# Substitutions in a minibinder against a CarD-like/TRCF domain protein

A phenylalanine flanked by arginines marked the binding site on the target, a CarD-like/TRCF RNAP-interacting domain-containing protein from a Bacilli bacterium. All structures were modeled, and all binding outcomes were predicted from them rather than measured.

Target sequence: MFQVDDIIVYETFGVSRICEIIEKEGKLYYVIKPLNRKITVRTPVGNSKVVMRRIMTEREARHLISSLAEIEPLWVEDNKKRTQIYYEILRRGNCFDICRIIKALKSKNAERLRQKRNIPISDKNLLDRAERLLLEEISCVLKMTMEEVREHFAKYLLKH

Starting binder sequence: EIRIRDGNSVFYFEDSDGDYIYAQIEFKDNEITLRYPDPDTGDALIITIEYDEDDEDDDLDELWFEIRFLLFLLLDSIRRR

Backbone model:
């Protein structure tokens, strides 16, 4: 069970703070505010169908960054299956798995551009979402601006 | 299968026994309410999302995508067990 002021990741909404725990009609609810959205979510405590997790530790974030070059991309050839698998990873996966799909999408998109092929809109949206989720979490954990995080990642992900 | 009617949307999903699982999205002012059955107890589980009315249309479209995706995954999880 999470406590008030805990920093968590809620579904694909991203890094969020638990602002309150309230009771309504005999049930407990988390009041959650994503850090980069102007919304408030009230979600039942103990709902196993909703994904909530703590953000990674500072040690885990530094380890992820130092390991970026060695992380194996996860490419899925079939477009429909790719969308389903990647969204489940964004929802339930750890940050290493999110990095695997970022690397795969960036590599495939670069290949497509070299071949003068279009990038599917679904792949563009998946990559944008995956990057925002991962970088937001690292930014929060290491207390860096998003720009500082992007510079760090550019050294290791955007190699030609 | 998902169908949207009026300002209140009802989602149904046929489970493996041929029974229908119903979920509801309700819009009221600046609040969106998702109601769906708890697969273990049968009681309604309720998720509420309050948003800023001054948000731009693009921000609301992204919120809509996230809500639809969340509901799809919750219903799919119920179907699987």
């Amino acid at each position: 069970m999470f406590q008030v002021d805990d920093i968590i990741v809620y579904e694909t909404f991203g890094v969020s703070r638990i602002c309150e725990i309230i009771e309504k009609e005999g049930k407990l609810y988390y009041v959650i505010k994503p850090l980069n959205r102007k919304i408030t979510v009230r979600t039942p405590v103990g709902n196993s169908k909703v994904v909530m997790r703590r953000i990674m530790t500072e040690r885990e974030a530094r380890h992820l960054i130092s390991s970026l070059a060695e992380i194996e991309p996860l490419w899925v050839e079939d477009n429909k299956k790719r969308t389903q698998i990647y969204y489940e990873i964004l929802r339930r996966g750890n940050c290493f798995d999110i990095c695997r799909i970022i690397k795969a999408l960036k590599s495939k998109n670069a290949e497509r551009l070299r071949q003068k092929r279009n990038i599917p809109i679904s792949d563009k949206n998946l990559l944008d979402r995956a990057e925002r989720l991962l970088l937001e979490e690292i930014s929060c954990v290491l207390k860096m601006t998003m720009e500082e995080v992007r510079e760090h990642f550019a050294k290791y992900l955007l190699k030609h | 299968e998902i169908r949207i009617r009026d300002g209140n949307s009802v989602f149904y999903f046929e489970d493996s026994d041929g029974d229908y699982i119903y979920a509801q999205i309700e819009f009221k002012d600046n609040e969106i309410t998702l109601r769906y059955p708890d697969p273990d107890t049968g009681d309604a589980l309720i998720i509420t999302i309050e948003y800023d009315e001054d948000d731009e249309d693009d921000d609301l479209d992204e919120l809509w995508f996230e809500i639809r995706f969340l509901l799809f995954l919750l219903l799919d999880s119920i179907r699987r067990r």

Initially, the binder's fourth strand paired with the backbone of target Thr40 and Arg42. Its helix lay against that phenylalanine, Phe13, and target Tyr87, Arg91 and Arg129.

## Glu50→Thr/Leu74→Tyr

Computed against the starting design, Glu50→Thr/Leu74→Tyr was flat for binding. Strand residue 50 lost its salt bridge to target Arg42 but kept its backbone hydrogen bond to Thr40. On the helix, Tyr74 retained contact with target Lys49 but not Val50.

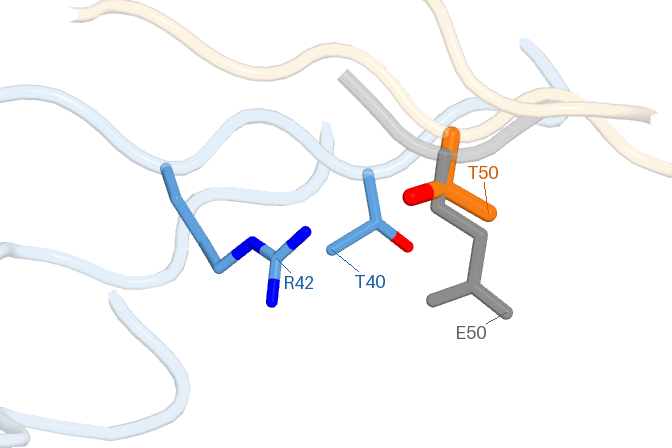
Glu50→Thr is shown with the old side chain gray, the new one orange, and target Thr40 and Arg42 blue. In every panel, a dashed line is a polar contact in that particular model; the text goes by what most predictions agree on, which may be fewer bonds.

## Leu45→Thr/Glu50→Ala/Glu66→Arg

Leu45→Thr/Glu50→Ala/Glu66→Arg was expected to weaken binding greatly. No reliable pose emerged. Binder Leu45 had rested on target Pro44, and the glutamates had paired with target arginines. Arg66 may have been repelled by target Arg37 and Arg129, although its effect was not isolated.

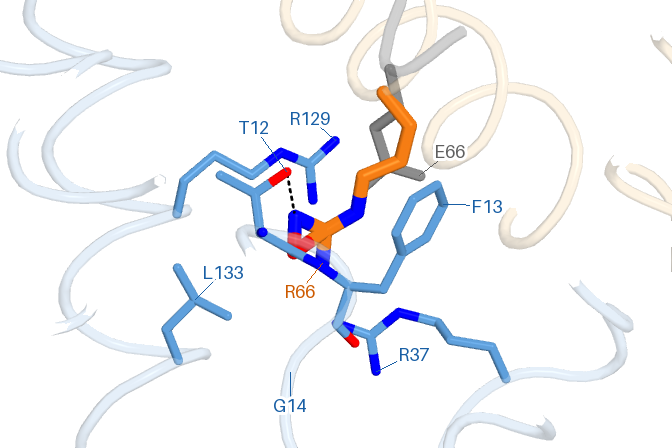
Glu66→Arg is shown with target Phe13, Arg37 and Arg129.

## Pro39→Gly/Glu50→Thr

With Pro39→Gly/Glu50→Thr, the modeled binder appeared to bind about as tightly. Its loop lost the proline's contact with target Lys49, while Thr50 replaced the salt bridge to target Arg42 with a hydrogen bond.

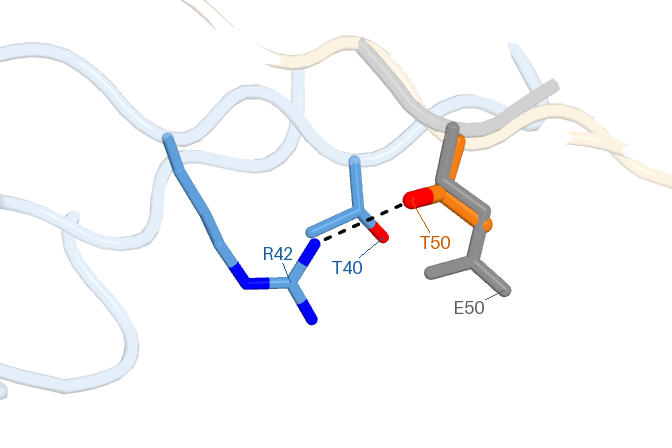
Glu50→Thr is shown with target Thr40 and Arg42.

## Glu50→Arg/Tyr51→Leu/Leu74→Ala

The modeled complex suggested that Glu50→Arg/Tyr51→Leu/Leu74→Ala left binding essentially unchanged. Binder Arg50 traded the salt bridge for further contact with target Thr40, and loop residue 51 stayed peripheral. The smaller Ala74 only grazed target Lys49.

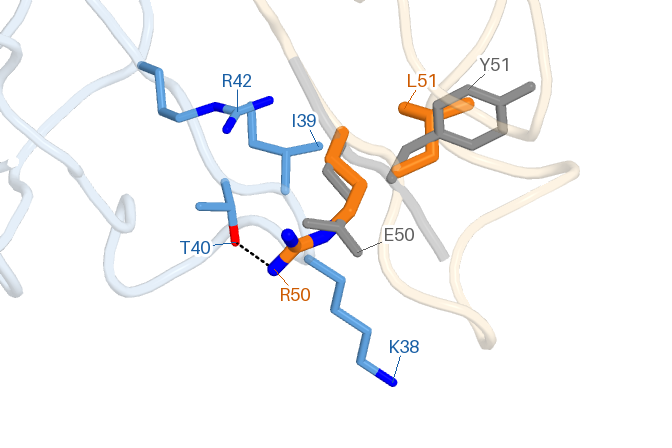
Glu50→Arg/Tyr51→Leu is shown with target Lys38, Ile39, Thr40 and Arg42.

## Glu50→Arg/Asp52→Leu

For Glu50→Arg/Asp52→Leu, the predicted verdict was neutral. Binder Leu52 gained packing and a backbone hydrogen bond with target Lys38, perhaps offsetting the loss of both salt bridges to target Arg42.

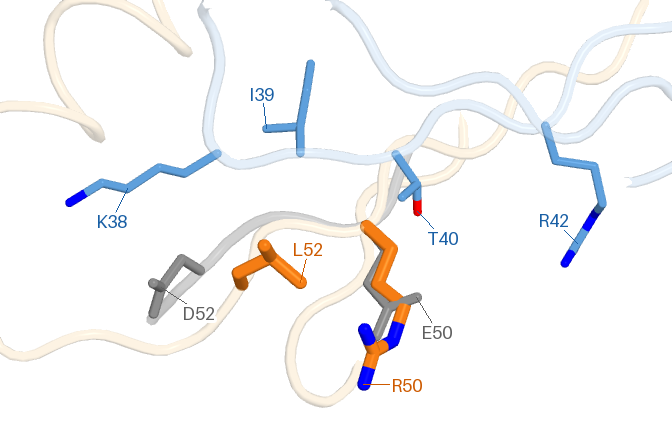
Glu50→Arg/Asp52→Leu is shown with target Lys38, Ile39, Thr40 and Arg42.

## Glu50→Thr/Asp55→Met

Glu50→Thr/Asp55→Met was evaluated as favorable for predicted binding and became the best design so far. Binder Thr50 kept the backbone pairing, Met55 only brushed target Lys38 and Ile39, and binder Asp52 settled against that lysine. Both salt bridges to target Arg42 disappeared, so the contacts did not readily explain the gain.

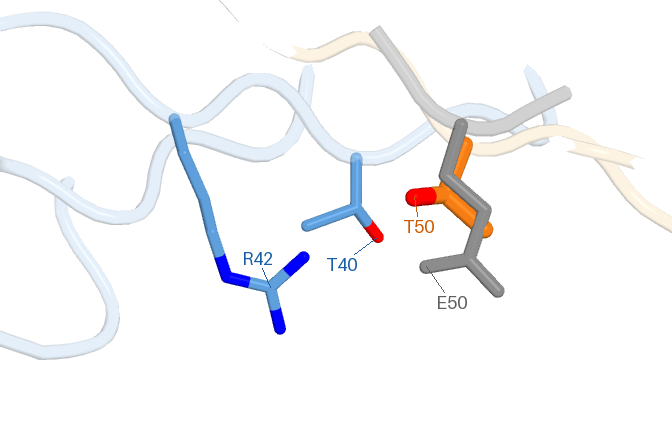
Glu50→Thr is shown with target Thr40 and Arg42.

## Tyr36→His/Thr48→Ser

Computed against the best design so far, Tyr36→His/Thr48→Ser was negative for binding. The shorter His36 lost the tyrosine's hydrogen bond to target Asn47. Ser48 still paired with target Arg42, but serine favors strands less than threonine, so either substitution could have contributed.

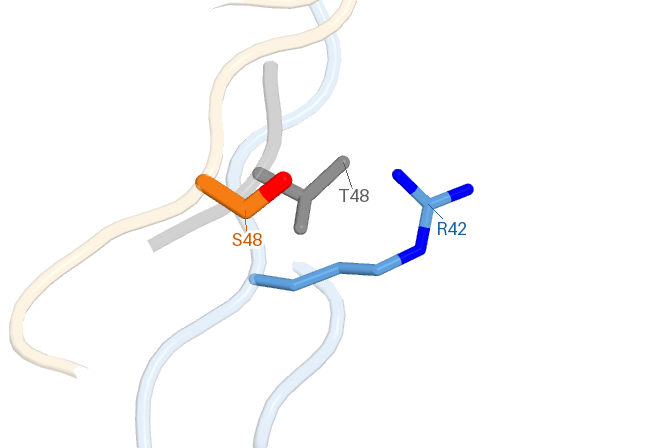
Thr48→Ser is shown with target Arg42.

## Asp54→Ser/Leu70→Asp/Ser77→Asn

Asp54→Ser/Leu70→Asp/Ser77→Asn was expected to improve binding and was carried forward. On the helix, Leu70 had leaned on target Glu11. In a shifted pose, Asp70 formed salt bridges with target Arg37 and Arg129, hydrogen-bonded to Thr12 and touched Phe13.

Binder Asn77 replaced a marginal contact with hydrogen bonds to target Glu11 and Arg91, while loop residue 54 stayed off the interface. Better matching of charged and polar groups probably helped, though no substitution was tested alone.

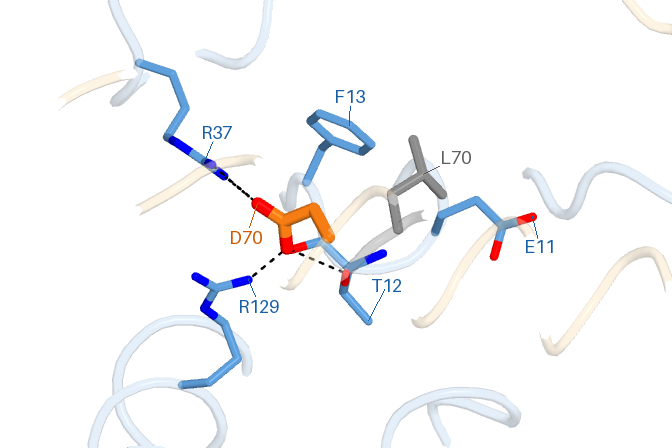
Leu70→Asp is shown with target Glu11, Thr12, Phe13, Arg37 and Arg129.

## Asp38→Asn/Leu63→Ile

With Asp38→Asn/Leu63→Ile, the modeled binder appeared to bind less tightly. Its residue 38 lost a hydrogen bond to target Asn47, and its Asp40 lost a salt bridge to target Lys49. On the helix, Ile63 scarcely reached target Ile39, suggesting that leucine's shape fitted better.

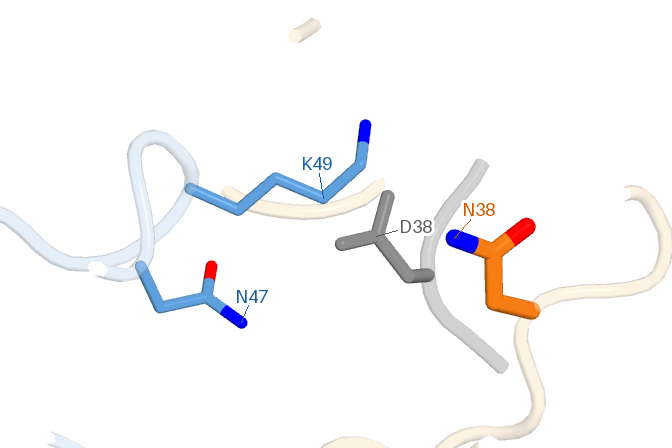
Asp38→Asn is shown with target Asn47 and Lys49.

## Glu66→Phe/Phe69→Tyr

The modeled complex suggested that Glu66→Phe/Phe69→Tyr loosened binding. Binder Phe66 gained packing against target Arg132 but removed an acid near several arginines. Tyr69 largely lost the phenylalanine's contacts with target Tyr87 and Arg129, possibly because its hydroxyl fitted poorly.

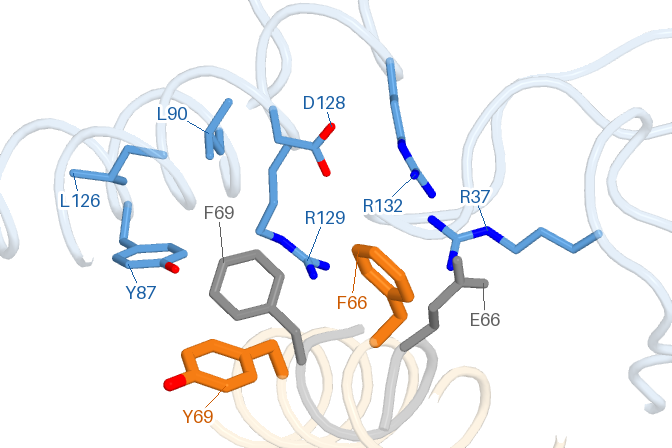
Glu66→Phe/Phe69→Tyr is shown with target Tyr87, Leu90, Arg129 and Arg132.

## Ile78→Lys/Arg81→Gln

For Ile78→Lys/Arg81→Gln, the predicted verdict was neutral. Binder residue 78 still lay against target Lys49. Gln81 gave up the terminal arginine's contacts, including a salt bridge to target Glu11, which suggested that they were dispensable.

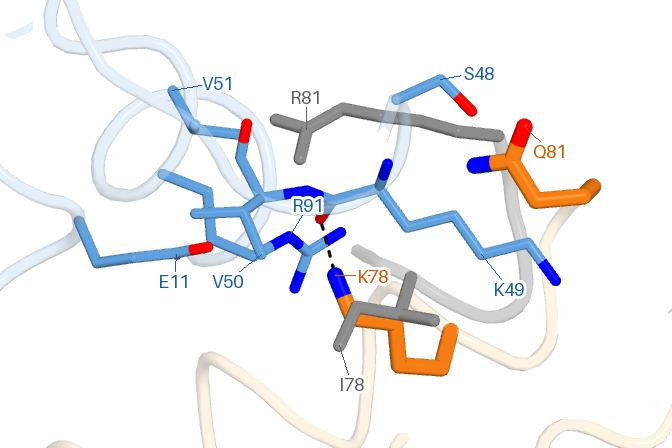
Ile78→Lys/Arg81→Gln is shown with target Glu11, Lys49 and Val51.

## Asp76→Glu/Asn77→Leu

Asp76→Glu/Asn77→Leu was evaluated as strongly unfavorable for predicted binding. The pose shifted, and both helix residues lost hold of target Arg91. Leucine's side chain could not reproduce the asparagine's hydrogen bonds to target Glu11 and Arg91.

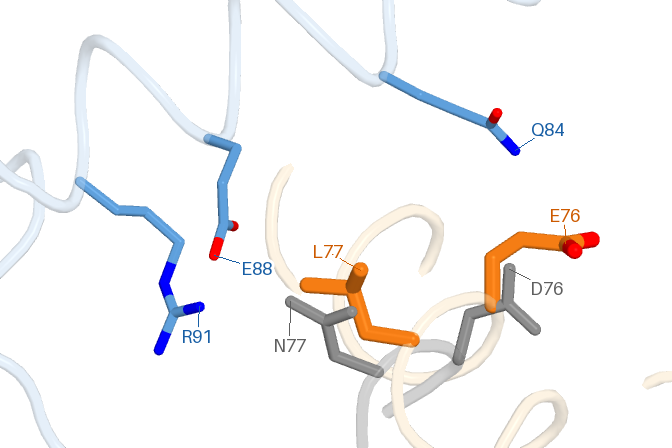
Asp76→Glu/Asn77→Leu is shown with target Gln84, Glu88 and Arg91, the old binder overlaid on the new pose.

## Ile21→Asp/Asp76→Glu

Computed against the best design so far, Ile21→Asp/Asp76→Glu was positive for binding and was retained. Binder Asp21 made no stable target contact, and Glu76 stayed against target Arg91 without the former salt bridge. Binder Asp70 and Asn77 gained packing with target Thr12 and Val51, respectively, at most a partial explanation. The result pointed to Asn77→Leu as the likelier cause of the preceding loss.

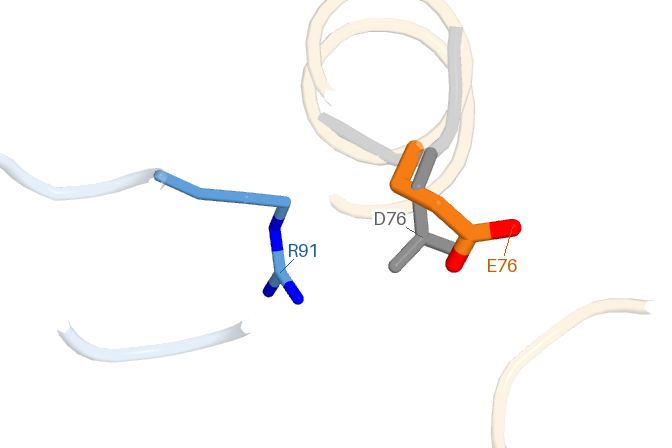
Asp76→Glu is shown with target Arg91.

## Asn8→Ile/Leu74→Phe

Asn8→Ile/Leu74→Phe was expected to weaken binding greatly. Binder residue 8 remained off the interface. Phe74 kept contact with target Glu11 and added Arg91, but binder Asp38 detached from target Asn47 and Lys49. Bulk alone was a doubtful explanation, since Tyr74 had been tolerated in the starting design.

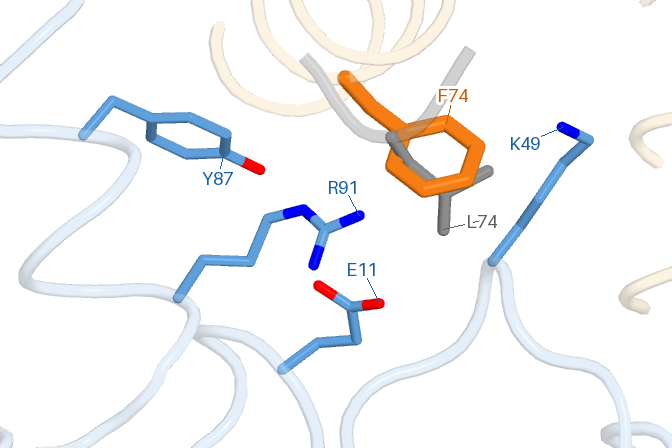
Leu74→Phe is shown with target Glu11, Lys49, Tyr87 and Arg91, the old binder overlaid on the new pose.

## Ile2→Lys/Glu62→Asp

With Ile2→Lys/Glu62→Asp, the modeled binder appeared to bind about as tightly. Neither loop residue 2 nor helix residue 62 engaged the target consistently, before or after.

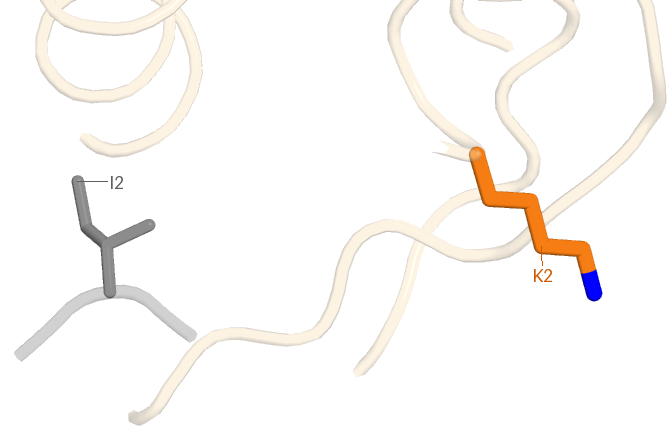
Ile2→Lys is shown with the old binder overlaid on the new pose and no target residue near enough to draw.

## Ile47→Gln/Tyr51→Asp

The modeled complex suggested that Ile47→Gln/Tyr51→Asp loosened binding greatly. On the binder's strand, Gln47 turned light contacts into hydrogen bonds with target Tyr10 and Thr43, while Asp51 stayed peripheral. However, the pose shifted and binder Asp38 lost target Asn47 and Lys49, so the new bonds may have come at the expense of the wider fit.

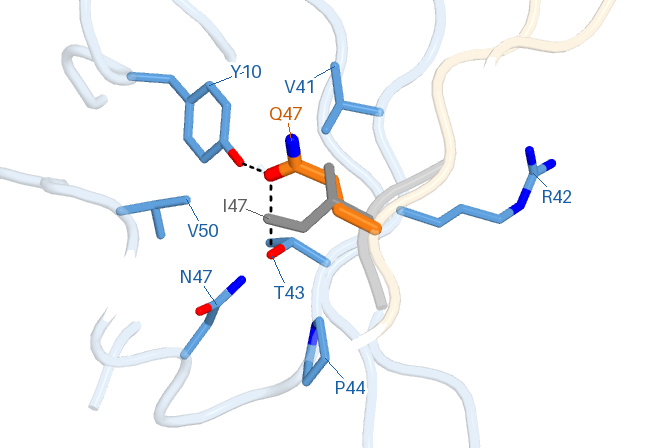
Ile47→Gln is shown with target Tyr10, Val41 and Thr43.

## Ile47→Val/Tyr51→Ile/Ile67→Gln

For Ile47→Val/Tyr51→Ile/Ile67→Gln, the predicted effect on binding was destabilizing. Binder residues 47 and 51 still touched the target only lightly. Helix residue 67 exchanged hydrophobic packing against target Phe13 for a hydrogen bond to Arg37 and contact with Ile39.

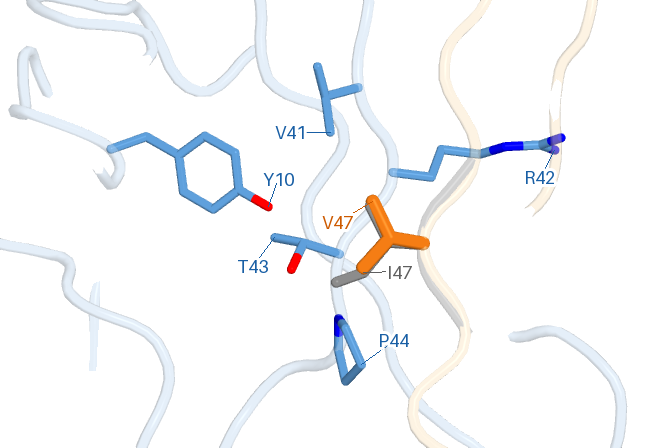
Ile47→Val is shown with target Tyr10 and Val41 through Pro44.

## Ile47→Val/Tyr51→Ile

Ile47→Val/Tyr51→Ile was evaluated as neutral for predicted binding. Both residues again made only glancing contacts. This isolated Ile67→Gln as the damaging substitution in the preceding trial, probably because target Phe13 suited a nonpolar partner.

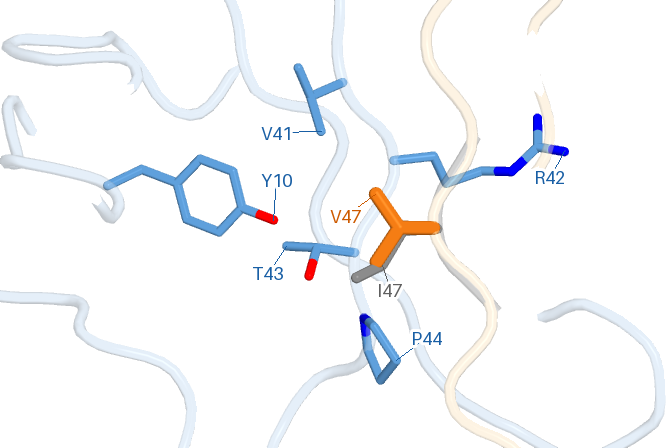
Ile47→Val is shown with target Tyr10 and Val41 through Pro44.

## The resulting design

The best design overall carried Ile21→Asp/Glu50→Thr/Asp54→Ser/Asp55→Met/Leu70→Asp/Asp76→Glu/Ser77→Asn. It was predicted to bind far better than the starting design, through a confidently modeled interface.

Final binder sequence: EIRIRDGNSVFYFEDSDGDYDYAQIEFKDNEITLRYPDPDTGDALIITITYDESMEDDDLDELWFEIRFDLFLLLENIRRR

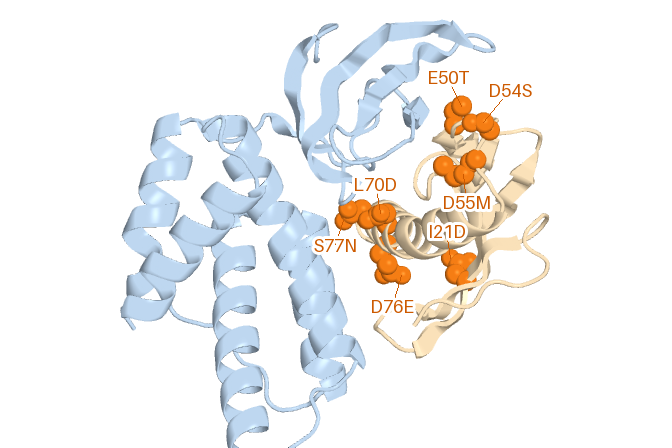
The final complex is shown with the target pale blue, the binder pale orange and the substituted side chains as orange spheres.

## What the target wants from a binder

The predictions favored a binder strand paired through residues 48 and 50 with target Arg42 and Thr40. Position 50 tolerated glutamate, threonine or arginine, consistent with a backbone contact. Nonpolar binder Ile49, Leu63 and Ile67 covered target Phe13 and Ile39, while binder Phe69, Phe72 and Leu73 met target Tyr87.

The favored polar groups were an acid at binder position 70 facing target Arg37 and Arg129, an amide at 77 bridging target Glu11 and Arg91, and acids at 38 and 40 near target Lys49. Binder Glu66 supplied another acid beside target Arg132.

The predictions argued most directly against polar glutamine at binder position 67. On evidence from combined substitutions only, they also disfavored arginine or phenylalanine at 66, leucine at 77, glutamine at 47, phenylalanine at 74 and asparagine at 38.